Q: The target is an L,D-TPase catalytic domain-containing protein from Pseudomonadota: MIAATDKREGDGRSPAGRWPIRYVFYRPDRVAPPQTALKLVPLSPDDGWSDDPAAPDYNTHVKLPYVPSHEKLWRDDHVYDVIVVLGHNDDPPVPGMGSAIFFHLARPDYSGTEGCVAVAISDMLEFLREAQPGDEVEIR

The starting nanobody, numbered sequentially along its chain, is: QVQLVESGGALVQPGGSLRLSCAASGFDFRNTYIRWYRQAPGKEREWVAGMLIAIGFTSYEDSVKGRFTISRDDARNTVYLQMNSLKPEDTAVYYCNVSTLGKYWGQGTQVTVSS

Predicted complex (target, then binder):
Amino acid sequence: MIAATDKREGDGRSPAGRWPIRYVFYRPDRVAPPQTALKLVPLSPDDGWSDDPAAPDYNTHVKLPYVPSHEKLWRDDHVYDVIVVLGHNDDPPVPGMGSAIFFHLARPDYSGTEGCVAVAISDMLEFLREAQPGDEVEIR
Amino acid sequence: QVQLVESGGALVQPGGSLRLSCAASGFDFRNTYIRWYRQAPGKEREWVAGMLIAIGFTSYEDSVKGRFTISRDDARNTVYLQMNSLKPEDTAVYYCNVSTLGKYWGQGTQVTVSS
């Protein structure tokens, strides 16, 4: 983990700090809508997340096709079957200060989770049952 | 080898306090959801509280909310359950568990609240 004041776009690390929970994406073709008090947004193949610091909609949910740099949220693997969006650099986004933190699913062997906030789906679903709007999380 | 060891149970008077420990080894402590359960004689094991380590998220069963607090020591891979304002109804064997252990349960630690 890297301190929040040291986080920069593209450094591959989740910033340490306390971050508000914003809302939840899920794959409606793969998982039933999670039981939660948080806002749920079903994913579709045209969902992306702008990570281009030069874009006016940097660090927001966008629809594809999208010309500036972005991450595609509809993946072939299962790590984004559920995504909890944490509020980092989003009110308003400051170009280059890093995009939102995603708390998402781990692969079964936890490969590729270095620097990420990821857990098994059963743990994610239990978290979602208990989480409330306005809750914050602490990343260390 | 994945292991969770509970300790700290004792006999205490009503209104007393006690801190339980759950020491973890053999797995990635950061990416886990450690849960406390309890089982009174003749009753089903019930969830008490939990902590999702990576994000510091804690949750509590309604009857213990405000009296019990989960904390952690990342250097020792240990989760604590601080139990205050104890009541006779809190008497039980206390267990900690993670999803990767499935249905495995340790010996637990006995908490008895009695005058």

A: All structures and binding outcomes here are computer predictions, not laboratory measurements.

Q: Round 1 combines N31G in the binder's CDR1 with L52R, I55V and F57L in CDR2. On the target, N31 touches Y110; L52 touches F103, V119 and F127; I55 touches F103, F127 and V137 and forms a backbone hydrogen bond with E138; and F57 touches F127, E130 and A131. Is the variant predicted to be stickier?

A: No, far less sticky, with no reliable pose. Putting a charged arginine against hydrophobic residues may be costly, but no single mutation can be blamed.

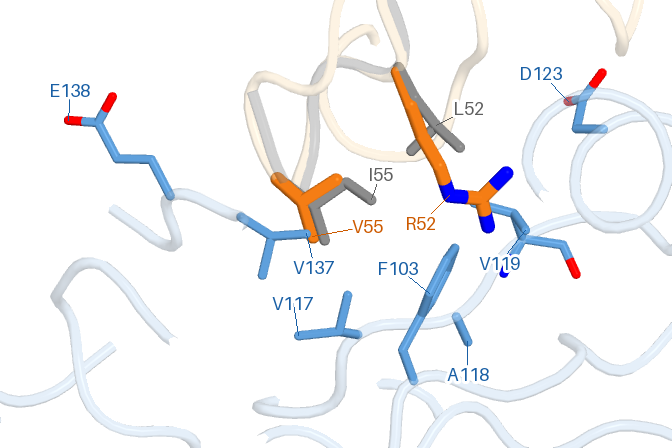
L52R and I55V laid onto the earlier pose near target F103, V119 and V137, with old side chains gray, new ones orange and target residues blue. Only one of the repeated predictions is pictured each time, with dashes for its possible hydrogen bonds; the text counts only contacts that most of the models share.

Q: Round 2 tries R30L, N31Y, Y33N and I55D. Binder R30 grazes target M1 and R140, Y33 rests on target D123 and E126, and N31 and I55 sit as before. Is predicted binding worse than for the starting design?

A: Yes, much worse, and the placement is uncertain. Aspartate at 55 probably suits its nonpolar surroundings poorly, though the other mutations may contribute.

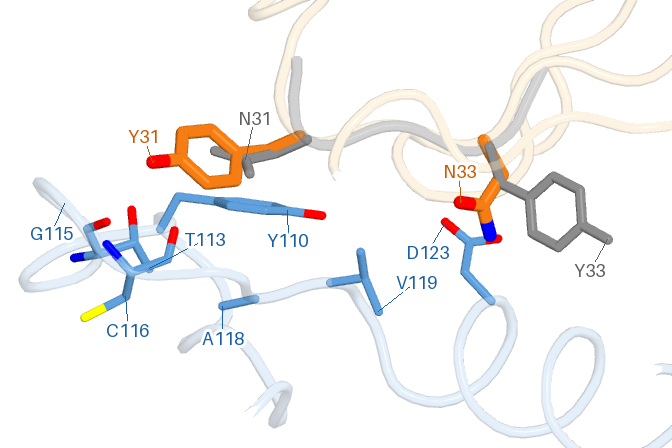
N31Y and Y33N laid onto the earlier pose near target Y110 and D123.

Q: Round 3 makes Y33N alone, replacing the CDR1 ring against target D123 and E126. Where does it stand?

A: About level with the start in predicted binding, so it is not kept. Asparagine hydrogen-bonds to both acids. Binder L52 picks up target D123 but loses F103 and F127, and binder F57 loses A131. The gains and losses may cancel.

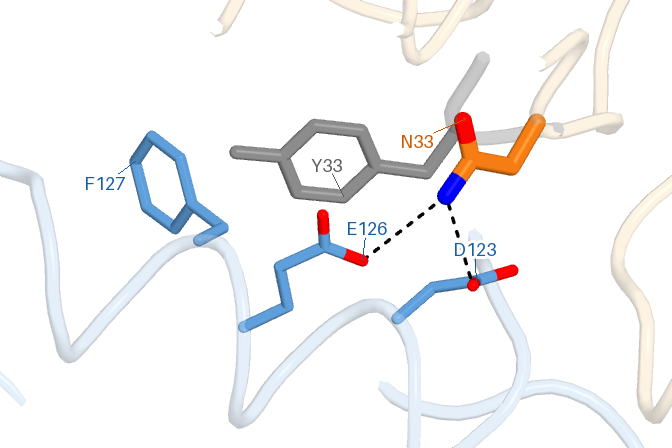
Y33N beside target D123, E126 and F127.

Q: Round 4 combines R30T, Y33F, R35S and S99R. R30 and Y33 have their original contacts, binder R35 forms salt bridges with target D123 and E126, and S99 in CDR3 hydrogen-bonds to D123. Would the variant be expected to lose grip?

A: Yes, its predicted grip loosens sharply, leaving no trustworthy pose. Moving an arginine from 35 to 99 may disturb the fit around the acids, but the cause is unresolved.

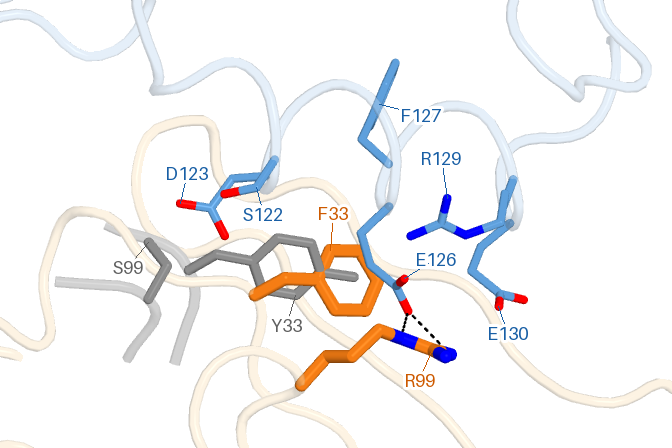
Y33F and S99R near target D123 and E126.

Q: Round 5 is R30Q, at the CDR1 arginine that brushes target M1 and R140. Is the variant predicted to bind more tightly?

A: No, about as tightly, and it is set aside. Glutamine makes no lasting contact, which suggests the arginine contributes little.

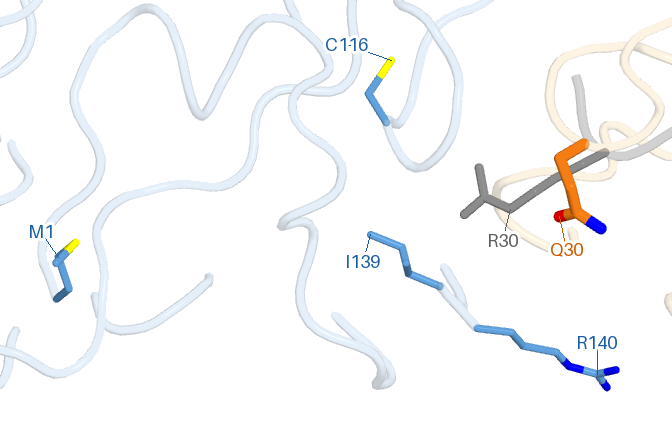
R30Q near target M1 and R140.

Q: Round 6 is I55Q, replacing the isoleucine against target F103, F127 and V137. Would it mature affinity?

A: No, predicted affinity erodes severely, and no dependable pose emerges. This mutation acts alone, and the likely problem is a polar amide in a hydrophobic patch that offers it few hydrogen-bond partners.

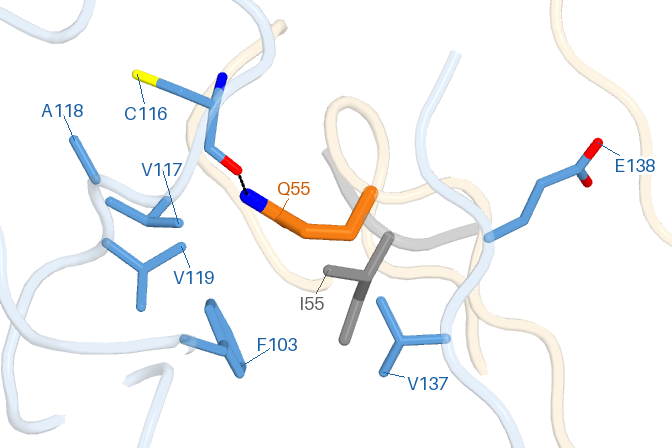
I55Q near target F103, V137 and E138.

Q: Round 7 is S99P, at the serine that hydrogen-bonds to target D123. Does it make the binder stickier?

A: No, it is predicted to be about equally sticky, so the starting design stays. Proline lacks the hydroxyl and makes no steady contact, so that bond seems dispensable.

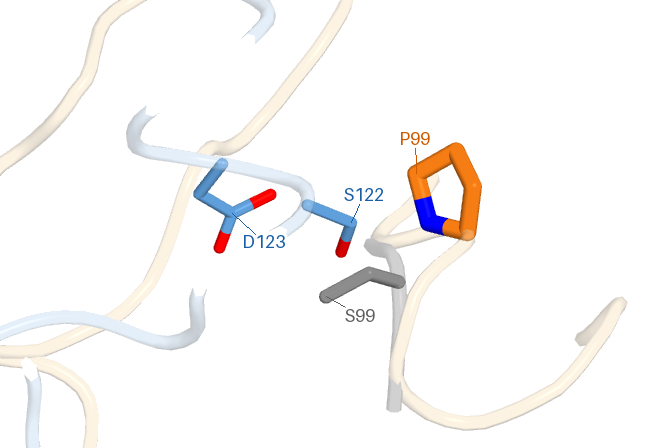
S99P near target S122 and D123.

Q: Round 8 combines R35Y, L52M, F57Y and S59R. Binder R35 pairs with the target's two acids, L52 and F57 flank target F127, and S59 in CDR2 touches target E130. Is predicted binding worse?

A: Yes, far worse, with no credible pose. Reshaping several neighboring side chains may spoil the fit, but their effects cannot be separated.

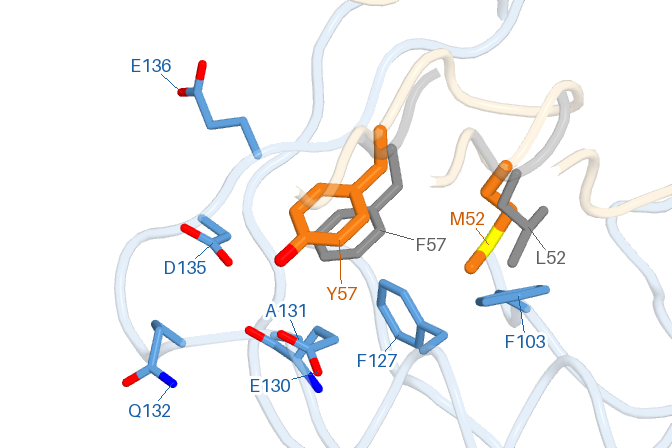
F57Y and L52M laid onto the earlier pose near target F103, F127 and E130.

Q: Round 9 is R35H, replacing the CDR1 arginine that forms salt bridges with target D123 and E126. Where does it stand?

A: Ahead of the start in predicted binding, making it the best design so far. Histidine hydrogen-bonds to E126. Elsewhere, binder R72 gains a salt bridge with target E138, F57 reaches target D135, and L52 trades target F103 for D123. The shorter side chain may let the binder settle differently, although the contacts do not fully explain why giving up two salt bridges helps.

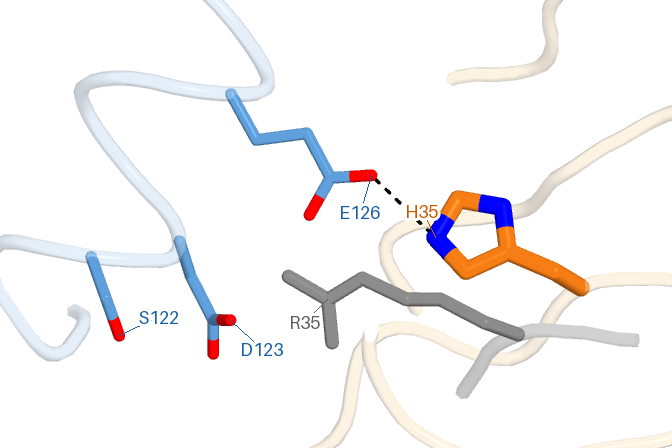
R35H near target D123 and E126.

Q: Round 10 adds T32R, Y33F, I55V and S59Y to that design. On the target, T32 skims D123; Y33 now rests on D123, E126 and F127; I55 touches F103, F127 and V137; and S59 touches E130. Would it lose grip?

A: No, its predicted grip tightens greatly, and all four mutations carry forward. R32 lies against target Y110. F33 keeps the ring's packing and adds a backbone hydrogen bond to D123. V55 gives up F127 but retains F103, V137 and the backbone bond to E138. Y59 lies across E126 and E130 and hydrogen-bonds to E126.

Binder N31 and R72 also gain hydrogen bonds to the target backbone at A118 and E138, respectively, while binder D74 loses its salt bridge with target R140. Broader packing and added hydrogen bonds probably help, but the credit belongs to the set. Y33F and I55V both appeared in earlier losing combinations, so a poor group result need not condemn each member.

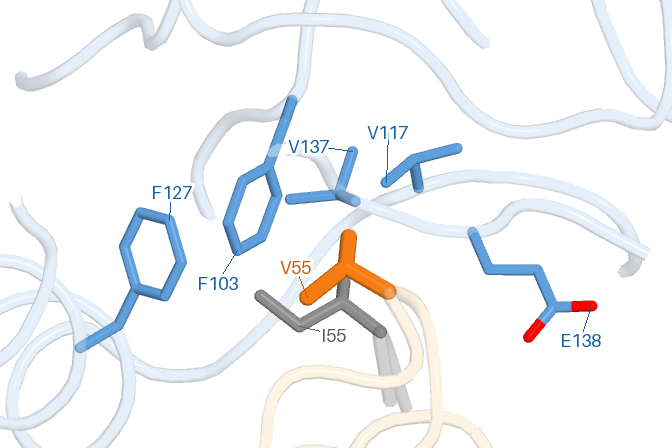
I55V near target F103, F127, V137 and E138.

Q: Round 11 is Y59F, at the tyrosine that touches target E130 and hydrogen-bonds to E126. Does it bind more tightly than the best design so far?

A: No, it is predicted to bind far less tightly. The ring keeps E130 but loses E126. The hydrogen bonds from binder F33 to target D123 and from R72 to the E138 backbone also disappear, though binder S99 gains one to E126. Only a hydroxyl is removed, so it likely anchors this arrangement.

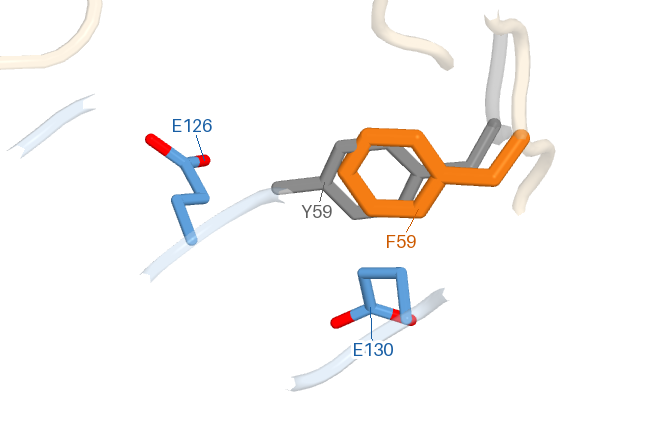
Y59F beside target E126 and E130.

Q: Round 12 is R30Y. In the best design so far, R30 has no steady target contact. Would this mature affinity?

A: No, predicted affinity stays flat, and arginine remains. Tyrosine only brushes target C116, V117, I139 and R140, apparently too lightly to matter.

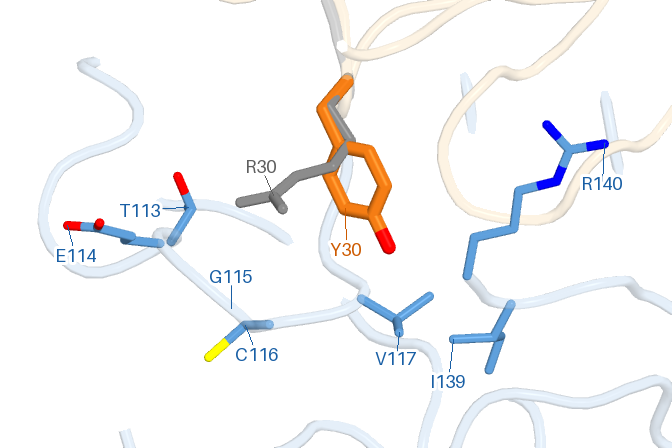
R30Y near target C116, V117, I139 and R140.

Q: Round 13 combines R30L, R32Y, Y59R and T100F. Binder R30 is free, R32 rests on target Y110, Y59 holds target E126 and E130, and T100 in CDR3 grazes target Y110, A120, S122 and D123. Is the variant stickier?

A: No, it is predicted to be much less sticky. L30 and F100 find no steady partners, and Y32 only skims Y110 and D123. R59 forms a salt bridge with target D135 and a hydrogen bond to the E130 backbone, but leaves E126. Binder L52 also loses target V119, and R72 loses its E138 backbone bond. Losing E126 echoes Y59F and may explain part of the drop.

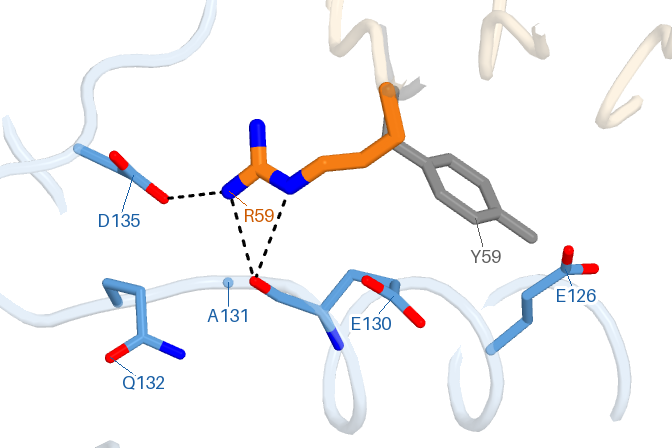
Y59R near target E126, E130 and D135.

Q: Round 14 is R30K, replacing the same unengaged arginine. Is predicted binding worse?

A: No, it is comparable, and the mutation is not kept. Lysine preserves the charge and likewise makes no lasting contact, consistent with a peripheral position.

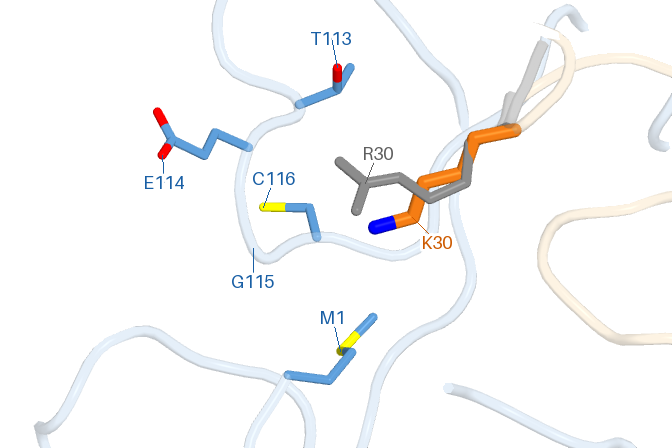
R30K near target M1, T113 and C116.

Q: Round 15 is A54I in CDR2, where alanine lightly touches target V117, V119, E138 and I139. Where does it stand?

A: Ahead in predicted binding, so it becomes the best design so far. Isoleucine packs against V117, probably filling nonpolar space that alanine's methyl group leaves open.

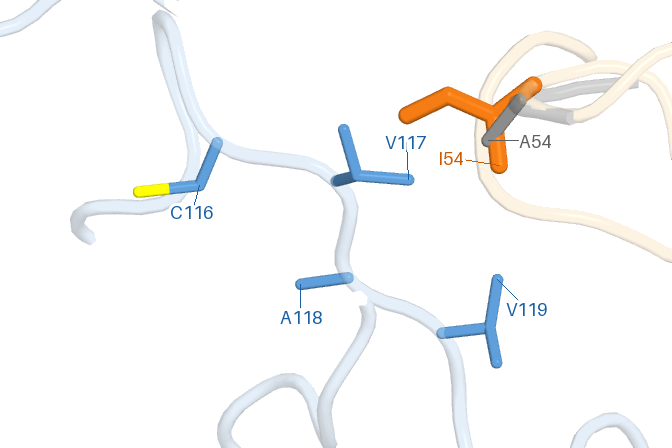
A54I near target V117 and V119.

Q: Round 16 is V55S. Binder V55 touches target F103 and V137 and forms the backbone bond with E138. Would the variant lose grip?

A: Yes, its predicted grip loosens markedly. Serine keeps V137 and the backbone bond but loses F103. Binder R32 also loses target Y110, Y59 loses its packing on E126, and R72 loses its E138 backbone bond. As with glutamine, a polar side chain seems unable to replace the hydrophobic packing here.

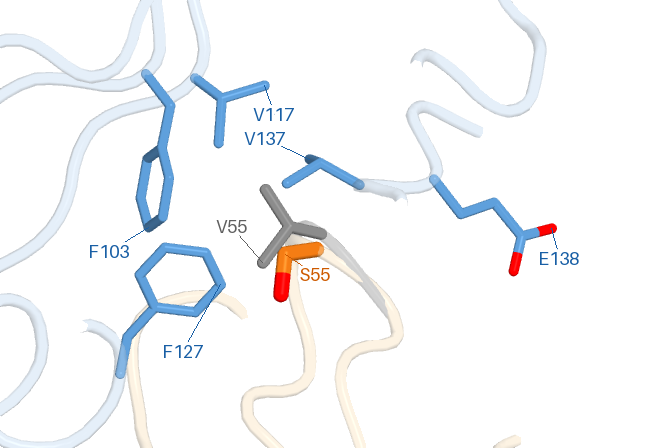
V55S near target F103, V137 and E138.

Q: Which design is best overall?

A: The round 15 design, carrying T32R, Y33F, R35H, A54I, I55V and S59Y. It is predicted to bind far better than the start, with a confidently modelled interface.

Its sequence is: QVQLVESGGALVQPGGSLRLSCAASGFDFRNRFIHWYRQAPGKEREWVAGMLIIVGFTYYEDSVKGRFTISRDDARNTVYLQMNSLKPEDTAVYYCNVSTLGKYWGQGTQVTVSS

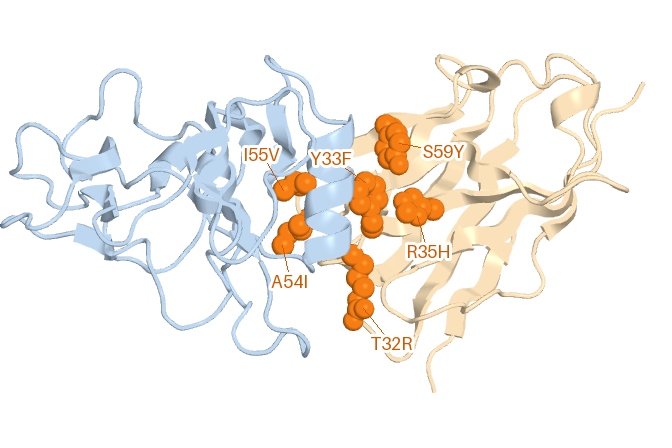
The final complex, with the target pale blue, the binder pale orange and side chains that differ from the start as orange spheres.

Q: What does this target want from a binder?

A: The predictions favor a hydrophobic CDR2 against the target's F103, V117, V119, F127 and V137. Isoleucine suits binder position 54, and valine or isoleucine suits 55, whose backbone pairs with target E138. L52 and F57 complete this surface, though neither is tested alone.

At the target's acidic helix, they favor tyrosine at binder position 59 and histidine at 35, both hydrogen-bonding to E126, with F33 lying alongside. Binder N31 and R32 cover target Y110, and framework R72 engages target E138. Position 30 tolerates several side chains, and 99 accepts proline in the starting design.

The predictions argue against polar residues at 55, removing the hydroxyl at 59, and assuming that a salt bridge to this acidic surface beats a well-placed hydrogen bond.